User: The target is a cupin domain-containing protein from the TACK group, and the binder is a 94-residue minibinder. How does the starting design sit on it?
Target sequence: MPVINAKEITGYLVPKPAERELKVVLAPQLGNYDKATILLSLIPPGSSTGLHQHGSDEIMYVVSGEGEAIEIVEGKQTVTKIKPGYVIRTTPGIQHEIKNTGSTTLELFCVFIPPLPTAGAVAEAINKAKEYYSTKRQ
Starting binder sequence: NIKELKEKIKEAKQEIRDMLKEYIIILRNALKQIRKVLKKKGKEDPKERKKRLEVLIETIKQFIKNHKEQQDEQIKKLKKLEKELKKLKKKKKQ

Computed backbone of the complex, before any changes:
């Protein structure tokens, strides 16, 4: 029964304008799970994920910190304050952004179903996670 | 070696298929949102409805452009790997 300390995983530091650390825990590209991408997103104060969209359904749980969840649905923006214990679900193709409005790191546990394609920041984060897992398996 | 290159080619092809699946999902959702905004015709301020449609259309345009660029990069990667495999197979026959 594998147990993974997600915090030990080597993360990718996404550059401006959406500075954050992405730690990929489970993904098909890692060979350890084929039904979802699961990652930690660590957003420093004053930063955000940027407004974006993807084809996967996404579920986020706020582990620590505080901020705002921004969603654009049918061309209309909605902003909701978030704090630990909150769950955020975004449906495929919906533009969304998570902003850190607090003074500490906003930590999100994120699940993507189906798994994210290997592109952009996700590709880099997968490569960093592969480095971690390769040393741990030796 | 030839085995490793074949594996990388298989992975590259799968990534291209996955990116296409995502593209279809996002476009289908965007059309669904546009249909919902159009269905409200006469129930909201026409100026506000036009503004919401413009946001949706611009989002689609930017998404199509970005996705095409990413897809082209993946196709280039696949073609490079296929060229490398051909080279290695020719070397082994000599």
């Amino acid at each position: 029964m594998p147990v993974i300390n997600a915090k030990e995983i080597t993360g990718y530091l996404v550059p401006k304008p959406a500075e954050r650390e992405l730690k990929v825990v489970l993904a098909p590209q890692l060979g350890n799970y084929d039904k979802a991408t699961i990652l930690l997103s660590l957003i420093p104060p004053g930063s955000s994920t940027g407004l974006h969209q993807h084809g996967s359904d996404e579920i986020m749980y706020v582990v620590s910190g505080e901020g705002e969840a921004i969603e654009i649905v049918e061309g209309k923006q909605t902003v909701t304050k978030i704090k630990p214990g909150y769950v955020i679900r975004t449906t495929p193709g919906i533009q969304h952004e998570i902003k850190n409005t607090g003074s500490t790191t906003l930590e999100l546990f994120c699940v993507f179903i189906p798994p994210l394609p290997t592109a952009g920041a996700v590709a880099e984060a997968i490569n960093k996670a592969k480095e971690y897992y390769s040393t741990k398996r030796q | 070696n030839i085995k490793e290159l074949k594996e990388k080619i298989k992975e590259a092809k799968q990534e291209i298929r996955d990116m296409l699946k995502e593209y279809i999902i996002i476009l289908r959702n965007a059309l669904k949102q546009i249909r919902k905004v159009l269905k409200k015709k006469g129930k909201e301020d026409p100026k506000e409805r036009k503004k919401r449609l413009e946001v949706l259309i611009e989002t689609i345009k930017q998404f199509i452009k970005n996705h095409k660029e990413q897809q082209d990069e993946q196709i280039k990667k696949l073609k490079k790997l296929e060229k490398e495999l051909k080279k290695l197979k020719k070397k082994k026959k000599q």

Expert: Two binder helices lie against target loops and a strand. On helix 1, Glu15 rests on the target's Thr118, Glu22 and Ile26 meet the loop around His54 and Gly55, and Asn29 hydrogen-bonds to the backbone of Pro92. Further along, Gln33, Lys36, Val37 and Lys40 gather at the target's Glu74. Helix 2 brings Arg52, Val55 and Leu56 to Glu74 and Gly75, and Thr59 to Gln95. All of these structures, and every ranking below, are computed by a prediction model, not measured.

User: Round one puts arginine in place of Gln74, on helix 2. Gln74 only grazes the target's Thr118. What happens?

Expert: The design ranks higher and becomes the incumbent. Arg74 itself makes no lasting contact in this model. Nearby on helix 1, Glu15 moves from the target's Thr118 to Ala119, and Asp18 and Met19 now touch Pro117, while Glu22 loses Gly55 and Pro117. These contacts don't clearly explain the gain.

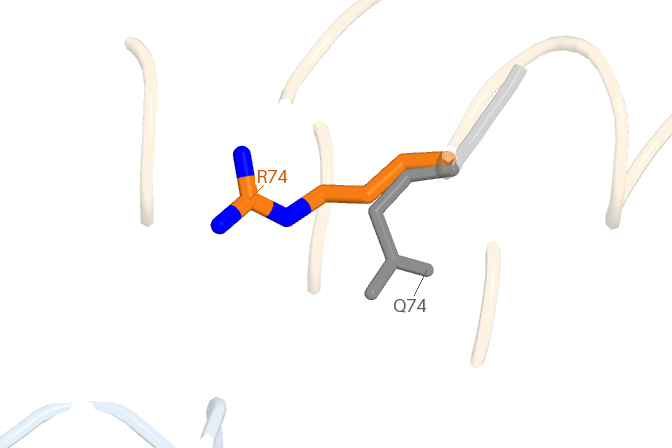
Arginine in place of Gln74, with the old side chain gray, the new one orange and the old binder laid onto the new pose; no target residue, which would be blue, is close enough to be drawn. Dashes in these pictures mark polar contacts in a single prediction; only those that persist from model to model count as bonds in the text.

User: Round two makes four swaps on helix 1: aspartate in place of Glu15, leucine in place of Met19, valine in place of Ile26 and serine in place of Asn29. The old residues touch, in order, the target's Ala119; Pro117 and Ala119; Gln53 and His54; and Pro92 and Gly93, with Asn29 also bonded to Pro92's backbone.

Expert: Computed binding goes up, and all four are carried forward. Asp15 hydrogen-bonds to Thr118, Leu19 keeps both of its contacts, Val26 adds Gly93, and Ser29 keeps the bond to Pro92's backbone. Glu22 also regains Gly55 and Pro117. Smaller side chains may simply suit this close-packed stretch, but the swaps came together, so none earns the credit alone.

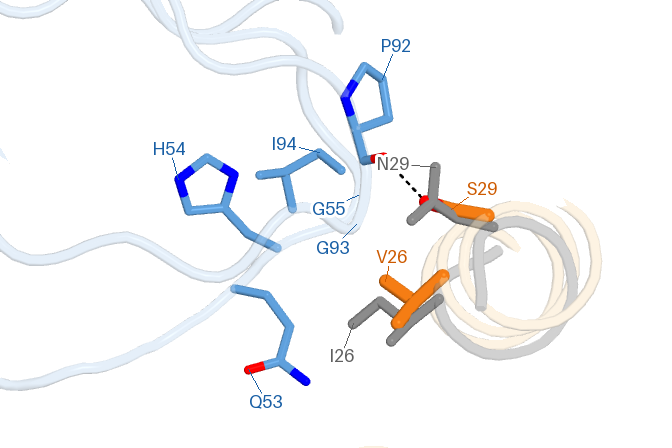
Valine in place of Ile26 and serine in place of Asn29, near the target's Gln53, His54, Gly55, Pro92, Gly93 and Ile94.

User: Next, serine replaces Asp18, arginine replaces Leu56 and leucine replaces Phe63. In the incumbent, Asp18 touches the target's Pro117, Leu56 lies on Glu74 and Gly75, and Phe63 covers Gln53.

Expert: This one ranks far lower, so the incumbent stays. The model doesn't settle on a trustworthy placement, so no new contacts can be read. Trading greasy Leu56 for a charged side chain is a plausible cause, though the other two swaps may share the blame.

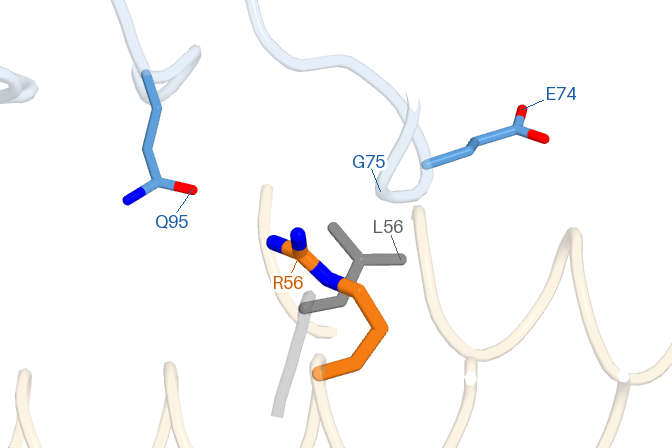
Arginine in place of Leu56, near the target's Glu74, Gly75 and Gln95.

User: Round four is a single swap near the start of helix 1, asparagine in place of Glu7, which has no lasting contact with the target.

Expert: It ranks about level, and the incumbent is kept. Asn7 doesn't touch the target either, which probably explains the flat result. Arg52's contact with the target's Lys76 disappears, at no visible cost.

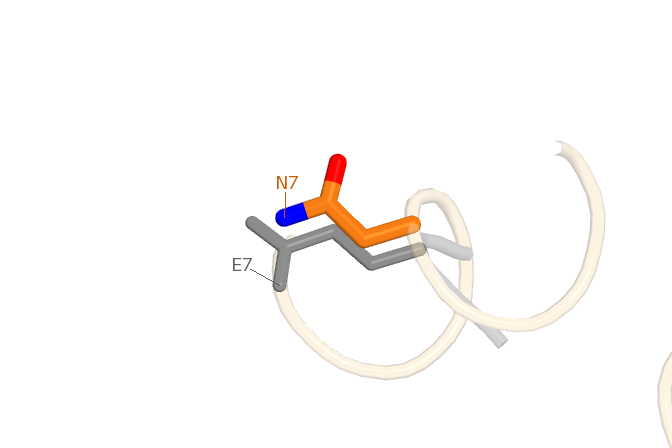
Asparagine in place of Glu7, with no target residue close enough to be drawn.

User: Round five takes methionine in place of Leu19, arginine in place of Glu22, tyrosine in place of Lys40 and aspartate in place of Arg74. Leu19 sits on the target's Pro117 and Ala119. Glu22 touches His54, Gly55 and Pro117 and bonds to Gly55's backbone. Lys40 forms a salt bridge with Glu74, and Arg74 by now bonds to Thr118's backbone and touches Ala119.

Expert: Computed binding goes down a long way, and the incumbent stands. Met19 keeps only Pro117. Arg22 touches Gly55, Pro114 and Pro117 but loses the backbone bond, while Tyr40 and Asp74 have no lasting contact. Several polar links vanish at once, which probably hurts, but the round can't say which loss matters most.

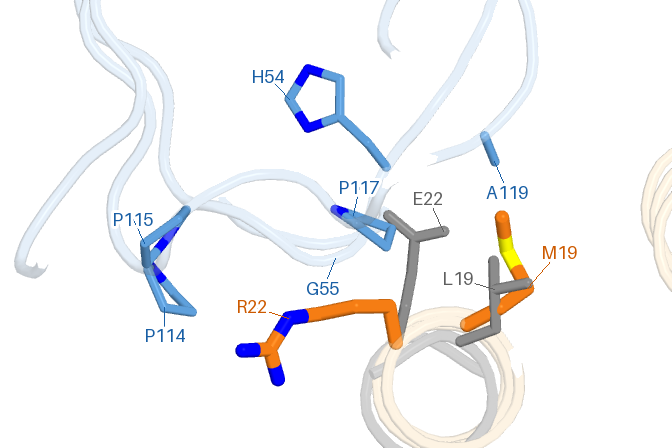
Arginine in place of Glu22 and methionine in place of Leu19, near the target's His54, Gly55, Pro114, Pro115, Pro117 and Ala119.

User: Now tryptophan in place of Glu22, histidine in place of Gln33, serine in place of Val55 and serine in place of Gln70. Glu22 has the contacts just described, Gln33 bonds to the backbone of the target's Glu74, Val55 rests on Gly75, and Gln70 bonds to Gly120's backbone.

Expert: It ranks far lower and is dropped. The predicted placement is too uncertain to assign new contacts. Bulky, mostly nonpolar tryptophan is a poor substitute for a hydrogen-bonding acid, which may contribute, but the four effects can't be separated.

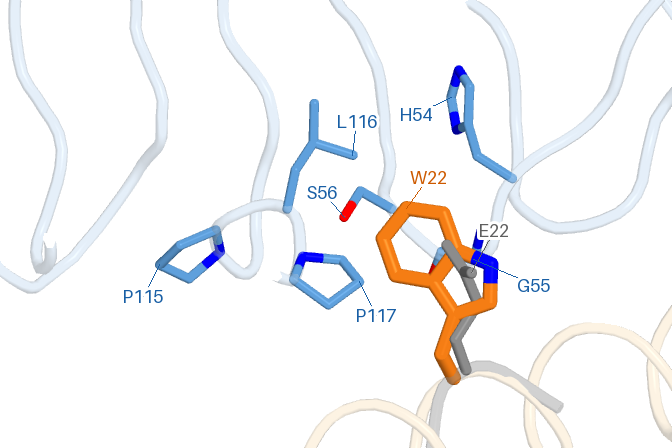
Tryptophan in place of Glu22, near the target's His54, Gly55, Ser56, Pro115, Leu116 and Pro117.

User: Round seven is phenylalanine in place of Val37, the helix 1 residue resting on the target's Glu74.

Expert: This swap ranks lower, so Val37 remains. Phe37 has only a marginal contact with Glu74. The larger aromatic ring probably fits less well beside that charged residue, and here the swap stands alone.

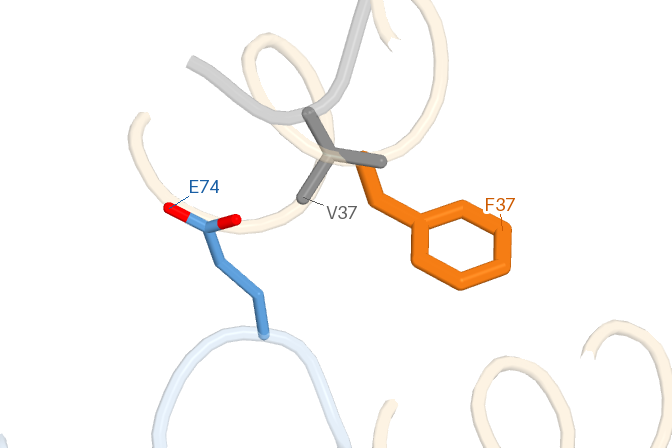
Phenylalanine in place of Val37, near the target's Glu74.

User: What about threonine in place of Asp15, tryptophan in place of Asp18 and tryptophan in place of Arg52? Asp15 bonds to the target's Thr118, Asp18 touches Pro117, and Arg52 bonds to Glu74's backbone while lying on Gly75 and Lys76.

Expert: Computed binding goes down sharply, and the incumbent holds. No dependable placement emerges, so the new contacts are unknown. Two large aromatics replacing charged residues may be hard to accommodate, though the round can't single out either.

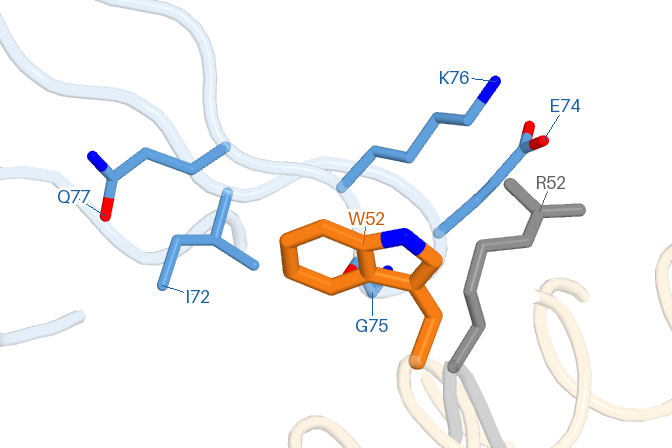
Tryptophan in place of Arg52, laid onto the earlier design's pose, near the target's Ile72, Glu74, Gly75, Lys76 and Gln77.

User: Round nine swaps in alanine in place of Lys40, removing its salt bridge with the target's Glu74.

Expert: The ranking hardly moves, and Lys40 stays. Ala40 touches nothing on the target, but Lys36 now forms a salt bridge with Glu74. One positive charge probably stands in for the other.

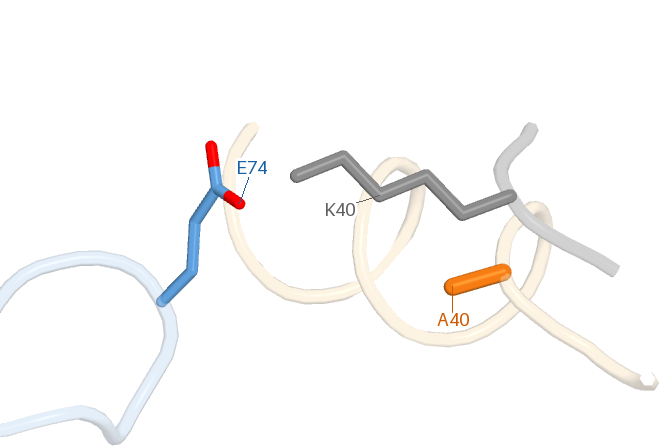
Alanine in place of Lys40, near the target's Glu74.

User: Round ten combines aspartate in place of Glu22, arginine in place of Lys36 and isoleucine in place of Thr59. Glu22 touches the target's His54, Gly55 and Pro117 and bonds to Gly55's backbone, Lys36 lies on Glu74, and Thr59 both touches and hydrogen-bonds to Gln95.

Expert: It ranks higher and becomes the new incumbent, with all three swaps carried forward. Asp22 keeps the backbone bond and its contacts with His54 and Pro117. Arg36 adds a salt bridge to Glu74, and Ile59 still touches Gln95 without the hydrogen bond. Opposite charges at Glu74 probably help, but the gain belongs to the set.

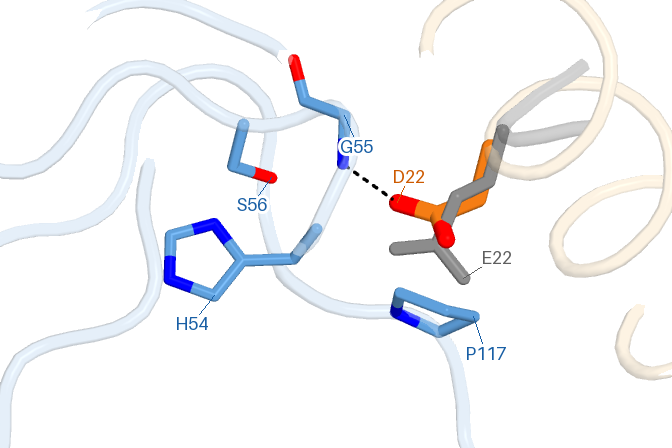
Aspartate in place of Glu22, near the target's His54, Gly55, Ser56 and Pro117.

User: Then asparagine in place of Asp22, glycine in place of Arg52 and valine in place of Ile59. Arg52 still bonds to the backbone of the target's Glu74 and lies on Gly75.

Expert: Computed binding goes down, and the incumbent stays. Asn22 keeps its bond to Gly55's backbone but loses His54, Val59 still meets Gln95, and Gly52 only skims Gly75. Val26, Val55 and Leu56 also lose glycine contacts. Glycine has no side chain to replace arginine's bond, a likely part of the loss.

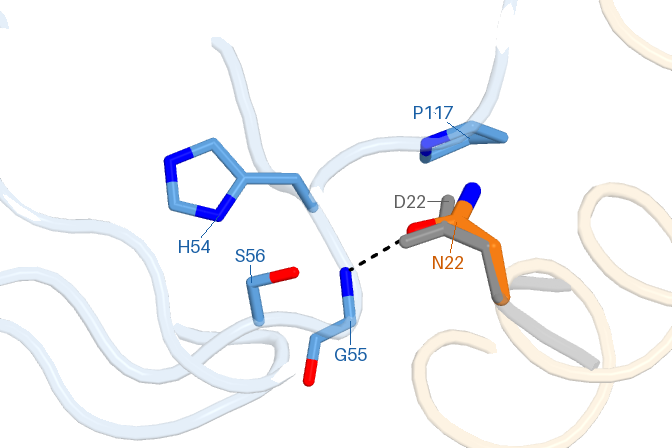
Asparagine in place of Asp22, near the target's His54, Gly55, Ser56 and Pro117.

User: Round twelve brings tyrosine in place of Asp15, tyrosine in place of Leu19, isoleucine in place of Arg52 and valine in place of Leu56. The old residues contact Thr118; Pro117 and Ala119; Glu74 and Gly75; and Glu74 and Gly75 on the target.

Expert: This ranks far lower and is set aside. Tyr15 still touches Thr118 but loses the hydrogen bond, and Tyr19 keeps both contacts. Ile52 lies on Glu74 and Lys76 without the backbone bond, Val56 reaches only Glu74, and Gln70 loses its bond to Gly120. Lost polar links probably matter, though no swap is isolated.

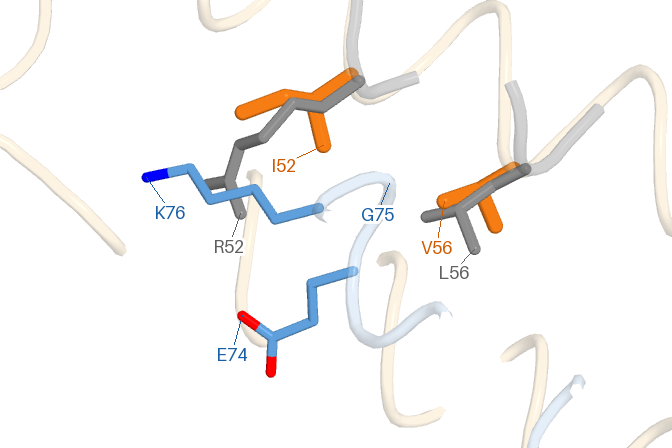
Isoleucine in place of Arg52 and valine in place of Leu56, near the target's Glu74, Gly75 and Lys76.

User: And glutamine in place of Asp22, lysine in place of Ser29 and histidine in place of Gln33? Those three bond to the backbones of the target's Gly55, Pro92 and Glu74 respectively.

Expert: It ranks far lower, and the incumbent remains. Yet Gln22 keeps its backbone bond and adds one to Ser56, and His33 keeps its own and gains Val73. Lys29 touches Pro92, Gly93 and Ile94 but loses the hydrogen bond. That loss may count, but the contacts don't explain so large a drop.

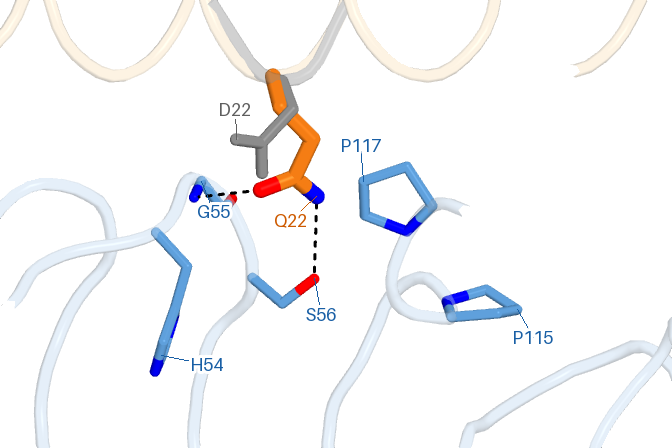
Glutamine in place of Asp22, near the target's His54, Gly55, Ser56, Pro115 and Pro117.

User: Round fourteen puts asparagine in place of Glu54, a helix 2 residue with no lasting target contact.

Expert: There is essentially no change, and Glu54 is retained. Asn54 stays clear of the target too, so a flat result is unsurprising.

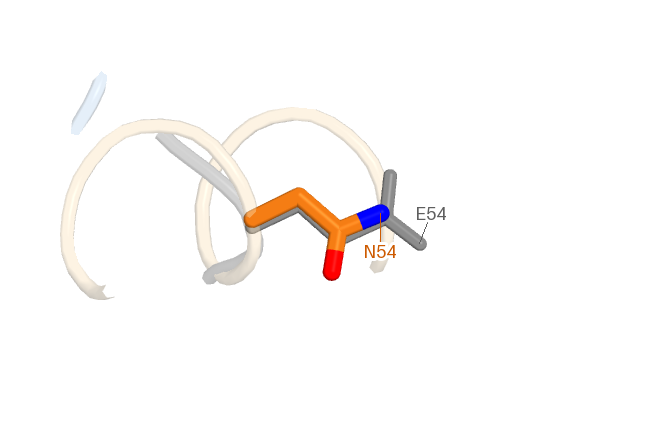
Asparagine in place of Glu54, with no target residue close enough to be drawn.

User: Now phenylalanine alone, in place of Ile59, which touches the target's Gln95.

Expert: Computed binding goes down heavily, and Ile59 stays. The model gives no reliable placement, so Phe59's contacts can't be read. The bulkier aromatic ring is probably too large for this spot.

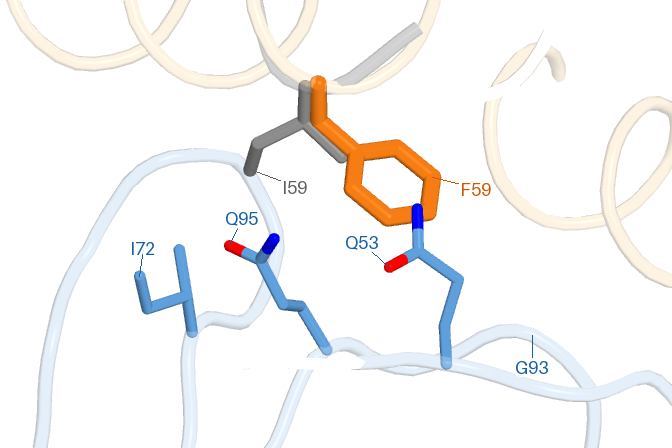
Phenylalanine in place of Ile59, laid onto the earlier design's pose, near the target's Gln53, Ile72, Gly93 and Gln95.

User: Round sixteen is lysine in place of Leu56, which lies on the target's Glu74 and Gly75.

Expert: It ranks far lower, and the incumbent is unchanged. Lys56 makes no lasting contact, even with Glu74 nearby. Leu19, Arg52 and Gln70 each lose a contact as well, while Ile25 gains Pro92. A charged chain probably can't replace leucine's nonpolar contact here.

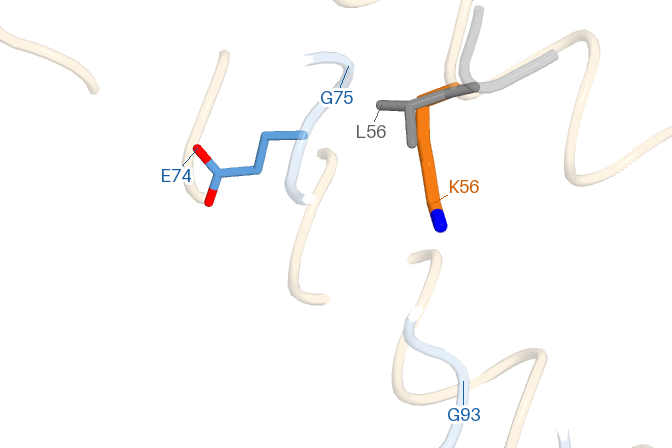
Lysine in place of Leu56, near the target's Glu74, Gly75 and Gly93.

User: So which design finishes on top, and what does this target want from a binder?

Expert: The incumbent from round ten does, and it ranks far higher than the starting design.
Final binder sequence: NIKELKEKIKEAKQDIRDLLKDYIIVLRSALKQIRRVLKKKGKEDPKERKKRLEVLIEIIKQFIKNHKEQQDERIKKLKKLEKELKKLKKKKKQ

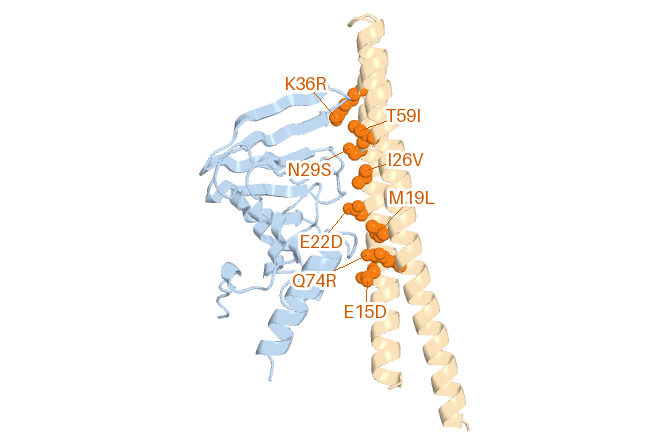
The whole final complex, target pale blue and binder pale orange, with the side chains that differ from the start as orange spheres.

Expert: The predictions favor two cooperating helices. On helix 1, Asp15, Leu19, Asp22, Val26 and Ser29 cover the target from Ala119 to Pro92. They favor compact side chains, with hydrogen-bonding ones at 15, 22 and 29. Larger replacements at 15, 22 and 29 appear only in losing sets, so that lesson stays tentative.

Around the target's Glu74, positive charge looks useful at 36, and Lys40 seems dispensable while Lys36 can take over. Val37 is favored over phenylalanine. Arg52 bonds to Glu74's backbone, and every set that replaces it ranks lower, though never in isolation.

On helix 2, position 56 wants leucine: lysine alone fails badly in the predictions, and arginine and valine sit in losing sets. Position 59 favors isoleucine over phenylalanine. Arginine at 74 ranks above glutamine, even though its first model shows no direct contact. Positions 7 and 54, away from the target, tolerate change. What to avoid, then, is charge at 56, aromatic bulk at 37 and 59, and, more cautiously, the loss of side chains that bond to the target's backbone.